# Fitting a minibinder to a polyketide cyclase/dehydrase family protein

A largely nonpolar surface with charged groups at its edge poses a problem of balance: a binder must cover the hydrocarbon without crowding it or stranding polar groups away from water. Such a site was presented by the polyketide cyclase/dehydrase and lipid transport protein of *Enhygromyxa salina*, of which the sequence below may be one domain. All structures and outcomes here were computed, so they are predictions of binding rather than measurements.

Target: MAKVFSTRVDIAASAERVWKILADLEGYSAWNPFTPRIETTFVVGDPIVLHVSFDGAKPRRQVEILRSWAPGEQLCWGMTIGPAWLFRAERVQRVEVLGDQRCRYVSEDAFAGALSPVVELLYGGKVQRGFDALGAALKRRAESGAAQRTIAR

Starting minibinder: SPSRRLERRLEEAIKGFSSEDREAIKQFLELVREDAKDDPDNPEEVLRKMVRLIEDYIKRQRRR

Predicted structure:
């Protein structure tokens, strides 16, 4: 049975602007509190290296497999521990268009396999908090640079 | 120590896995131990749950 961790954040900016921020990996260290650094070849099936910070701790290197790199549509990567029946995780990020200057960022991570209850127990809260922190930071960055300067002050 | 006893159970439970899979599981265990230094949850309880889940799955595989 899969468990899904998710965050949904309404952003007062265009989906295009949010996608530009999400696709700009070089800029992550300036805003992204959960994964301040990501390294990828952008080739589906290649490793993707995530530097993950749980609750503000020093980032730790985590290697996953890139499943999709399609700004404007979705970003997706996943990992396994041991054989696929033992543990799998897959993270999907997408943006829903709500209007010209309104969108919704969605991040979901699905855990599956025999060890999923253990991984959920140990890391589920940290992942959820990390997703929420990332979503809030993305919102702040997208809204401060969207040429709507009435709120940034 | 109880932690060493559980580790021996884990090694026995995953004995039939590939060397790559055993290494991945051991690396995950090391991350769990490091994370437990900052977490009120007992790392021995996590290890115990891991071992039980793996043993149960293997038993179901044999009966099918």
């Amino acid at each position: 049975m899969a468990k899904v961790f998710s965050t949904r954040v309404d952003i007062a900016a265009s989906a295009e602007r949010v996608w530009k921020i999400l696709a700009d990996l070089e800029g992550y260290s300036a805003w992204n509190p959960f994964t301040p650094r990501i390294e990828t070849t952008f080739v589906v099936g290649d490793p993707i290296v995530l530097h993950v910070s749980f609750d503000g701790a020093k980032p730790r290197r985590q290697v996953e497999i890139l499943r999709s790199w399609a700004p404007g549509e979705q970003l997706c990567w996943g990992m396994t521990i041991g054989p696929a029946w033992l543990f799998r995780a897959e993270r999907v990020q997408r943006v829903e268009v709500l209007g010209d200057q309104r969108c919704r960022y969605v991040s979901e991570d699905a855990f599956a396999g025999a060890l999923s209850p253990v991984v959920e127990l140990l890391y589920g809260g940290k992942v959820q908090r990390g997703f929420d922190a990332l979503g809030a930071a993305l919102k702040r960055r997208a809204e401060s640079g969207a040429a709507q300067r009435t709120i940034a002050r | 120590s109880p932690s060493r006893r559980l580790e021996r159970r884990l090694e026995e439970a995953i004995k039939g896995f590939s060397s790559e899979d055993r290494e991945a599981i051991k690396q995950f265990l090391e991350l769990v131990r490091e994370d437990a230094k900052d977490d009120p949850d007992n790392p021995e309880e996590v290890l115990r749950k891991m071992v039980r889940l793996i043993e149960d799955y293997i038993k179901r595989q044999r009966r099918r």

The 64-residue binder faced the target mainly with its second and third helices. Opposite lay a target loop bearing Pro83, Trp85 and Leu86, a stretch from Leu115 into a helix containing Val118, Leu122 and Tyr123, and a strand bearing Arg60. Replacements were made in the binder, and each variant was compared with the current lead, initially the starting design.

## The third helix opposite target Val118

Met50Gln was predicted to weaken binding greatly. The methionine, in the third helix, had rested against target Leu115 and Val118, and the variant could not be docked reliably. Glutamine has a similar length but ends in a polar amide, which this version of the interface apparently accommodated poorly.

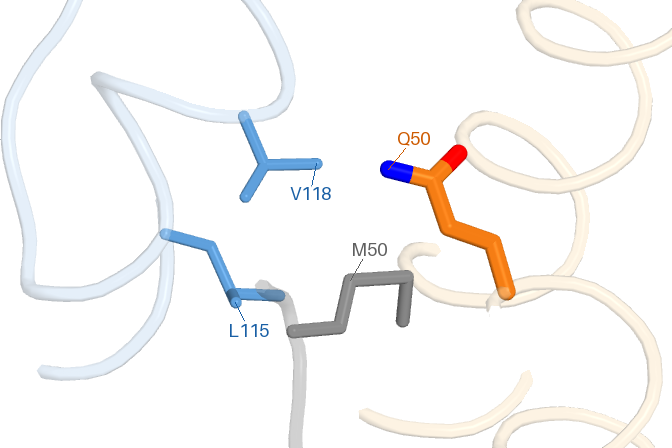
Met50Gln beside target Leu115 and Val118, superimposed on the earlier pose, with the old side chain gray, the new one orange and target residues blue. The close-ups each come from a single predicted structure, whose polar contacts are dashed; a bond that most other predictions lack is treated as absent in the text.

The neighboring Lys49Arg left predicted binding essentially unchanged. Lysine had only grazed target Val118 and Leu121, whereas arginine settled against Val118. Binder Ile25 and Ile58 also gained contacts with target Gly82 and Trp85, respectively, but the added packing brought no net advantage, and lysine was retained.

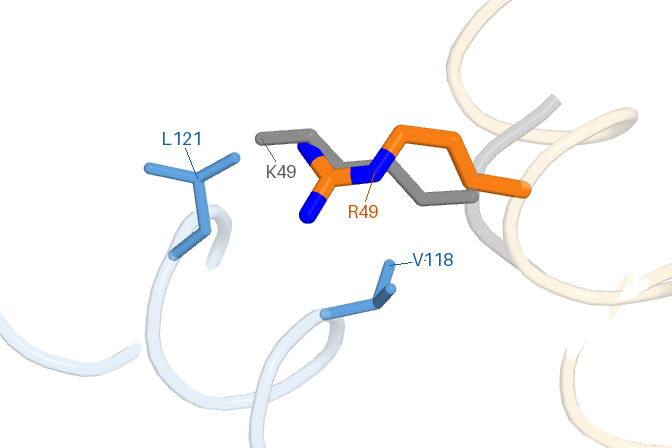
Lys49Arg with target Val118 and Leu121.

## The binder loop and second helix

Phe17Leu/Leu31His/Arg63Ala made no appreciable difference to predicted binding. Phe17, in the loop before the second helix, had lain against target Pro83 and Trp85, while the smaller leucine merely brushed Trp85. Position 31 remained at the fringe of target Arg60 and Tyr123, and position 63 had no persistent partner. The combination was tolerated but not adopted.

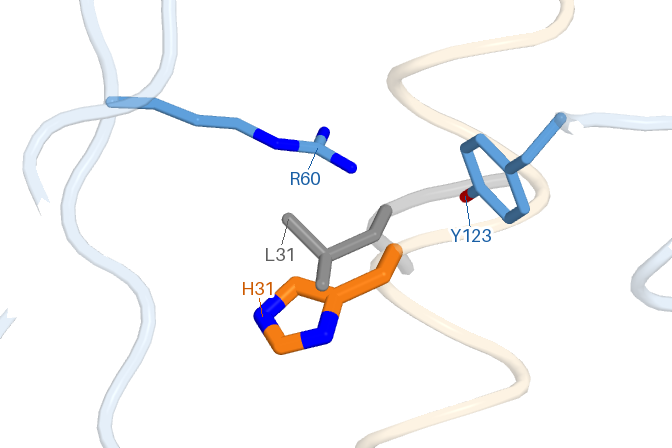
Leu31His near target Arg60 and Tyr123.

Val32Ala was predicted to strengthen binding. Valine, in the second helix, had pressed on target Leu122; alanine only skimmed Leu122 and Tyr123. The reduced contact did not itself explain the gain. Alanine favors helices more than β-branched valine does, and its smaller size may have let the surrounding residues seat more comfortably. This variant became the current lead.

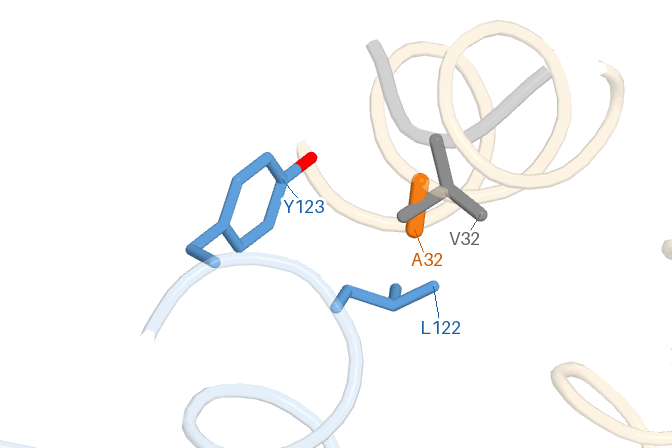
Val32Ala opposite target Leu122 and Tyr123.

Weaker binding was predicted for Phe17Tyr. The tyrosine kept the contact with target Trp85 but lost the one with Pro83. Since the variant with leucine here had also given up Pro83 without penalty, the added hydroxyl, awkward beside a nonpolar loop, was the more plausible cause. Phenylalanine stayed.

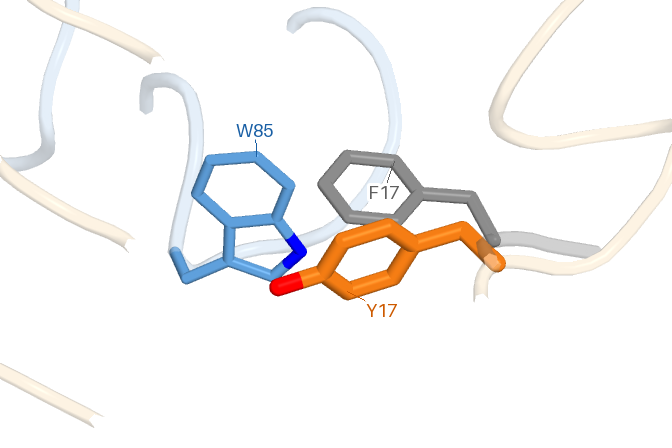
Phe17Tyr beside target Trp85, with the earlier binder superimposed on the new pose.

Phe17Tyr/Ile58Phe was likewise predicted to weaken binding. Tyr17 again met only target Trp85, and Phe58, in the third helix, touched the same tryptophan as the isoleucine had. Binder Leu53 and Ile54 lost their respective contacts with target Leu115 and Leu86. The extra aromatic ring thus failed to rescue the tyrosine variant.

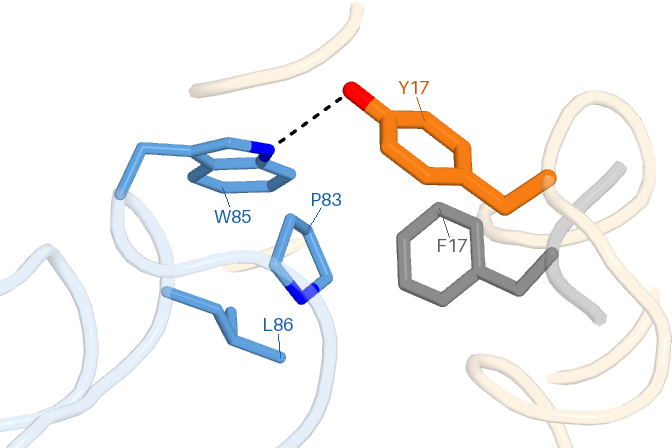
Phe17Tyr with target Pro83, Trp85 and Leu86.

With Ala36Leu, predicted binding weakened. Alanine, one helical turn beyond position 32, had scarcely reached target Leu122. Leucine packed against it, but binder Leu53 parted from target Leu115 and binder Ile54 from target Leu86. The added bulk may have tilted the binder, buying a local contact at the expense of others, and the replacement was dropped.

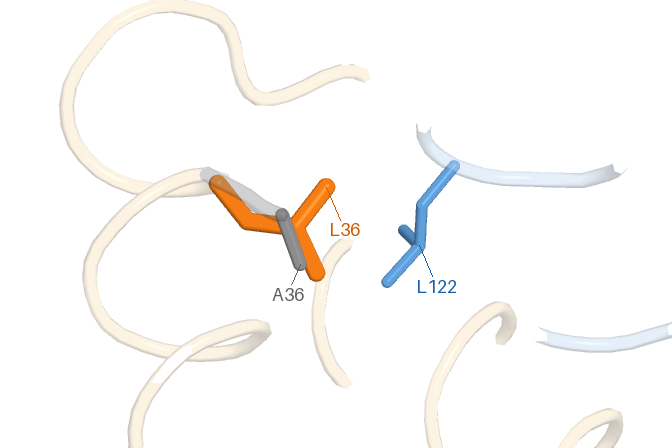
Ala36Leu facing target Leu122.

## Residues facing the target's loops

Met50Arg was predicted to weaken binding severely. Methionine had covered target Leu115 and Val118, and with arginine no dependable complex emerged. A large charged group is costly to remove from water, and these aliphatic neighbors could offer it no compensation.

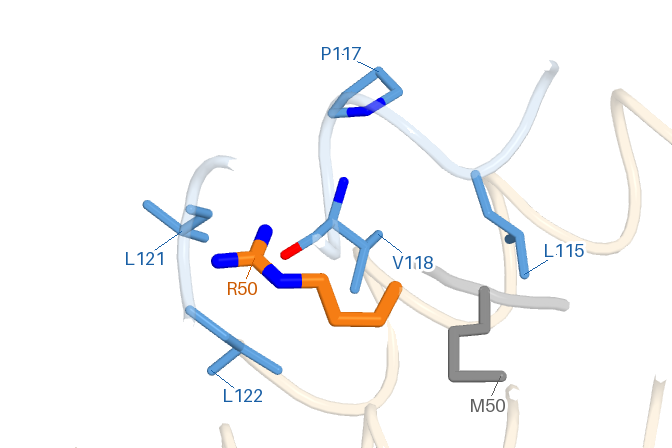
Met50Arg among target Leu115, Pro117, Val118, Leu121 and Leu122, superimposed on the earlier pose.

A large loss of predicted binding also followed Asp21Met. The aspartate, early in the second helix, had sat against target Gly82 and Pro83; the variant's placement was too uncertain to interpret. Aspartate can stabilize the first turn of a helix, and the longer methionine may have removed that support or crowded the target loop. The current lead stood.

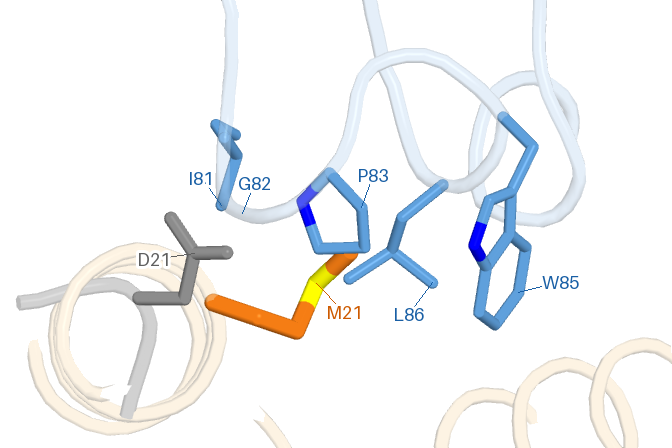
Asp21Met beside the target segment from Ile81 to Leu86, superimposed on the earlier pose.

## The polar edge and the third helix

Asp35Glu/Asp41Glu was predicted to strengthen binding. Asp35, in the second helix, had formed a salt bridge with target Arg60 and had both hydrogen-bonded to and packed against Tyr123. Glutamate preserved these interactions and, being a methylene longer, also reached Leu122. Position 41, in the third helix, lost its glancing contact with target Leu121.

Elsewhere, binder Phe28 gained target Leu86 and Phe87, and binder Ile25 gained Trp85, while binder Phe17 and Asp21 drew away from Pro83. The contacts pointed toward position 35, although this variant could not separate the two replacements. Both entered the current lead.

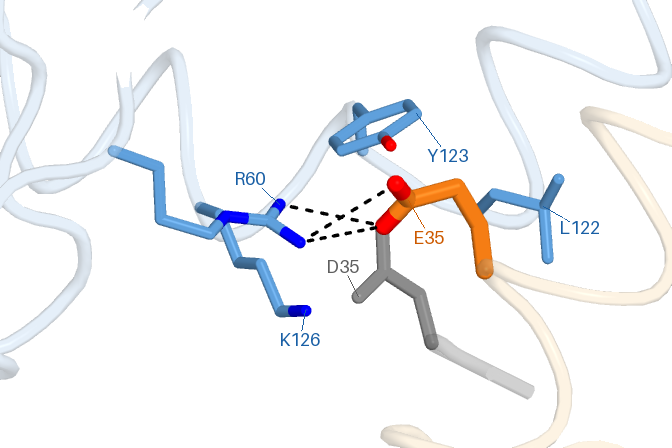
Asp35Glu with target Arg60, Leu122, Tyr123 and Lys126.

Leu31His/Arg33Leu/Glu41Asp was predicted to weaken binding sharply. Histidine acquired a hydrogen bond and packing with target Tyr123, where leucine had lacked a lasting contact. Position 33 remained away from the target, and Asp41 just reached Leu121. Meanwhile, binder Phe28 and Ile25 surrendered their recent gains. The new hydrogen bond did not save the variant, though no single replacement could be blamed.

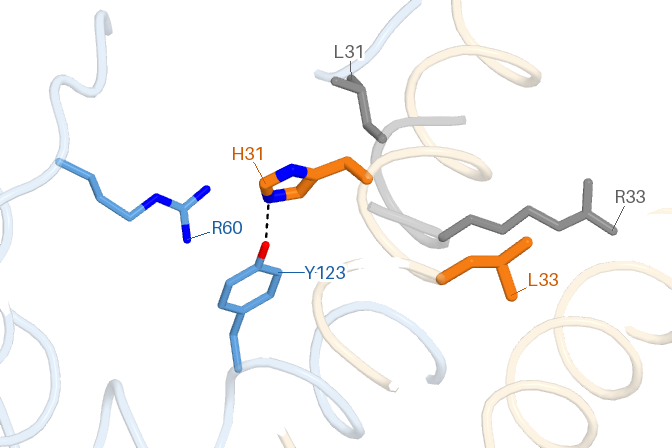
Leu31His and Arg33Leu, with target Arg60 and Tyr123.

For Ile54Tyr, the prediction was much weaker binding. Isoleucine had lain against target Leu115, and no credible docking was found with tyrosine. The long, rigid phenol was probably a poor fit for a space occupied by a compact aliphatic group, so isoleucine remained.

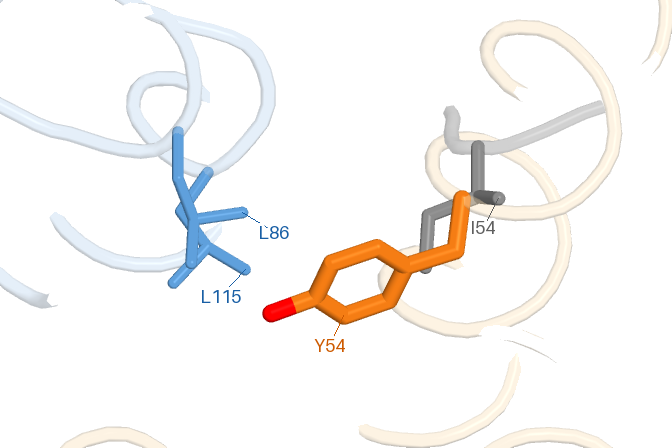
Ile54Tyr near target Leu86 and Leu115.

Glu41Asp alone had no clear effect on predicted binding. Neither acid held a contact with the target, although binder Asp21 regained target Pro83. This reversion implied that Glu35 accounted for the earlier improvement, and that the triple variant's loss arose mainly from position 31, position 33 or both. The current lead kept Glu41.

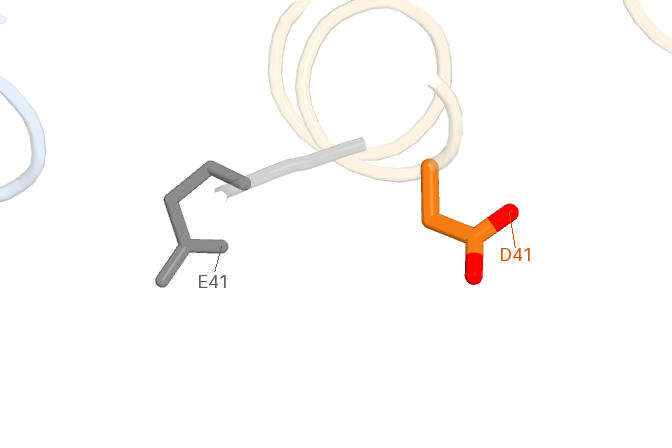
Glu41Asp, with the earlier binder superimposed on the new pose and no target residue near enough to be drawn.

## The nonpolar face and its margins

Lys49Leu was predicted to strengthen binding. Lysine had by now come to lie on target Pro117 and Val118. Leucine packed on Val118, and binder Phe28 lost target Leu86, so the interface had not simply grown. Because arginine had offered no benefit here, the likely advantage was the removal of charge beside a nonpolar patch. Leu49 was carried forward.

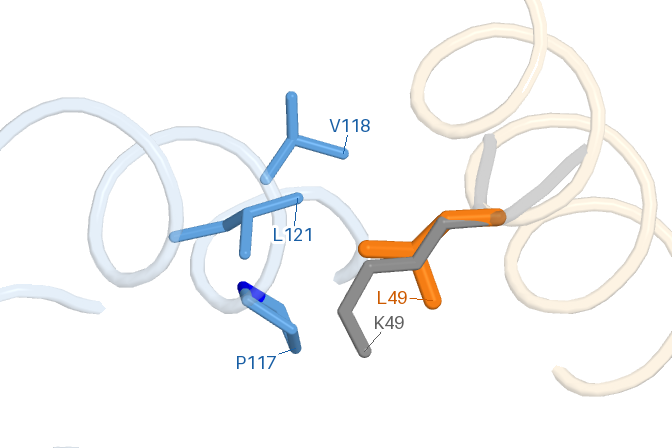
Lys49Leu with target Pro117, Val118 and Leu121.

Phe28Gln/Ala32Arg produced a steep fall in predicted binding. Phe28 had nestled among target Ile81, Phe87, Leu115, Val118 and Val119, with Ala32 close to Val118 and Leu122. The variant had no well-defined bound position. Either losing the central ring or putting a bulky cation in place of alanine could have been responsible, and neither replacement was kept.

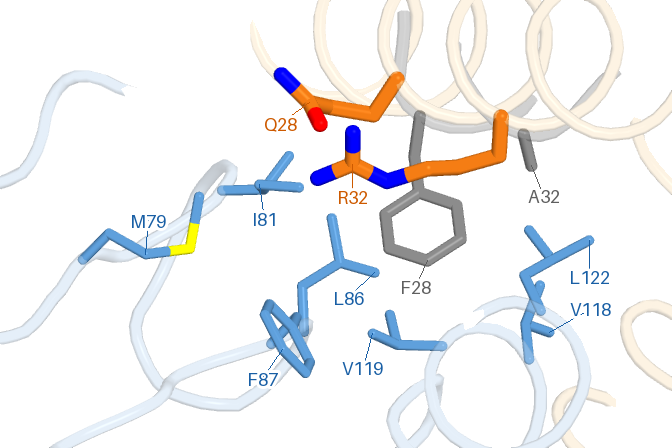
Phe28Gln/Ala32Arg amid target Ile81, Phe87, Val118, Val119 and Leu122, superimposed on the earlier pose.

Ala13Ile/Met50Gln was predicted to weaken binding. Position 13, in the first helix, stayed clear of the target. Methionine had contacted target Leu115, whereas glutamine shifted to Val118. The amide was again a plausible liability, but this time the binder could still be placed, suggesting that its cost depended on the surrounding residues. The current lead was unchanged.

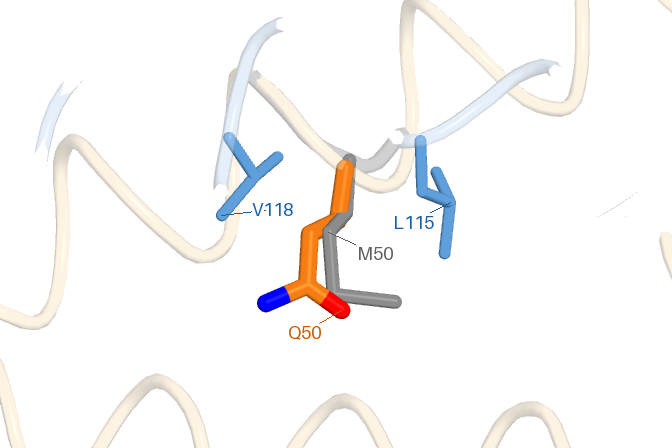
Met50Gln between target Leu115 and Val118.

Predicted binding also weakened with Tyr57Glu. Both side chains, late in the third helix, touched target Trp85 and Ala114. However, binder Ile25 lost target Trp85, binder Phe28 lost Phe87, and binder Glu35 lost its hydrogen bond to Tyr123. New contacts from binder Asp21 and Gln61 to the target loop did not compensate. The ring may have helped to orient this version of the binder, and it was retained.

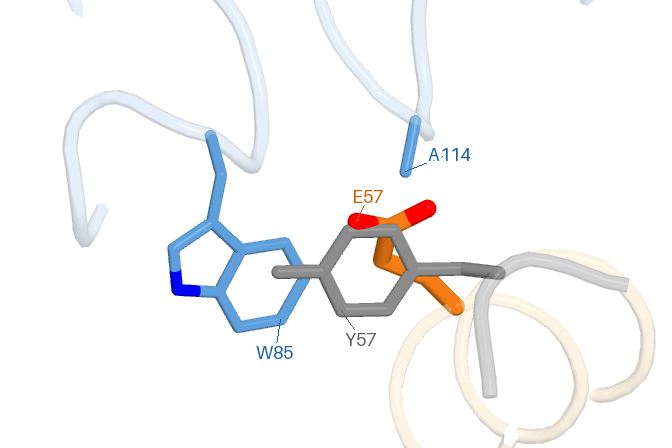
Tyr57Glu against target Trp85 and Ala114.

Asn42Met/Glu45Arg/Met50Gln was predicted to strengthen binding. Positions 42 and 45, early in the third helix, had previously lacked stable target contacts. Met42 now covered target Leu121 and Leu122, and Arg45 lay against Leu121, presumably through its hydrocarbon stem. Gln50 kept the contact with target Leu115. Binder Phe28 recovered target Leu86 and binder Val46 gained Val118, while binder Ile25 left Trp85.

Since both earlier glutamine variants had fared poorly, the extended packing probably outweighed or relieved the cost of the amide, but the individual contributions were not isolated. All three replacements passed into the current lead.

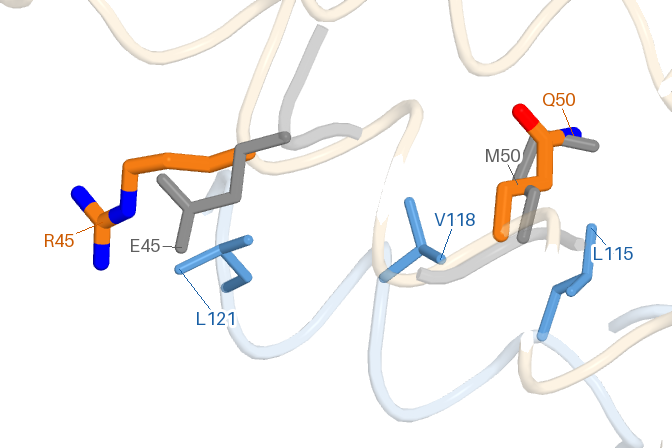
Met50Gln and Glu45Arg, with target Leu115, Val118 and Leu121.

Glu23Gly/Tyr57Glu/Arg63Ala left predicted binding about where it was. Positions 23 and 63 did not engage the target, and Glu57 again kept the tyrosine's contacts with target Trp85 and Ala114. These contacts did not explain why glutamate was now tolerated; the extended interface or the accompanying replacements may have offset it. The variant was not adopted.

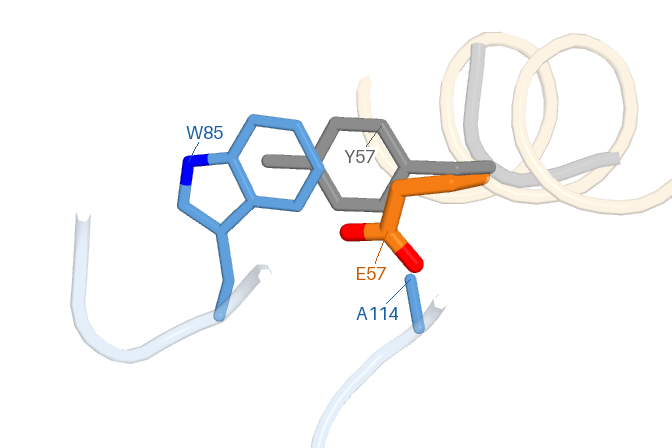
Tyr57Glu beside target Trp85 and Ala114.

## The assembled interface

The best design carried Val32Ala/Asp35Glu/Asp41Glu/Asn42Met/Glu45Arg/Lys49Leu/Met50Gln. Its interface was modelled with confidence, and it was predicted to bind far more strongly than the starting design.

Final minibinder: SPSRRLERRLEEAIKGFSSEDREAIKQFLELAREEAKDDPEMPERVLRLQVRLIEDYIKRQRRR

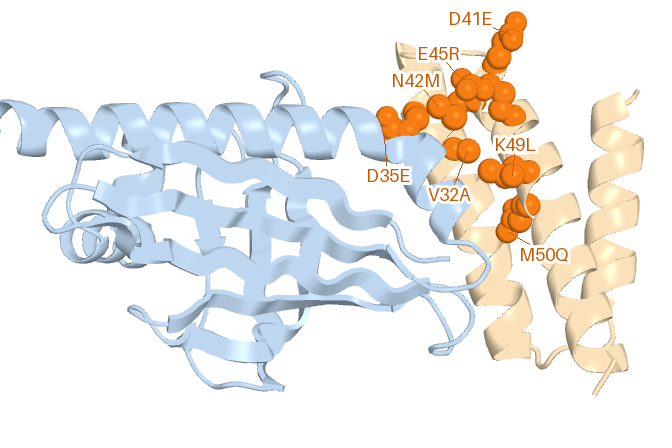
The final complex, with the target pale blue, the binder pale orange and side chains that differ from the start shown as orange spheres.

The predictions favored a nonpolar center built around binder Phe28, which met target Ile81, Leu86, Phe87, Leu115, Val118 and Val119. Along the third helix, they favored Met42, Val46, Leu49 and Leu53 covering the target surface from Leu115 to Leu122, with Arg45 at the margin and a compact aliphatic side chain at position 54. Binder Phe17 and Tyr57 flanked target Trp85, although each could be exchanged in some combinations. At the polar edge, the preference was for glutamate at position 35, which in the final model formed salt bridges with target Arg60 and Lys126.

The predictions also favored small side chains at binder positions 32 and 36 and the original aspartate at 21. They argued against tyrosine at 17 or 54, charge at 49 or 50, and glutamine at 50 unless accompanied by Met42 and Arg45. Above all, they disfavored a new local contact that came at the expense of packing across the rest of the site.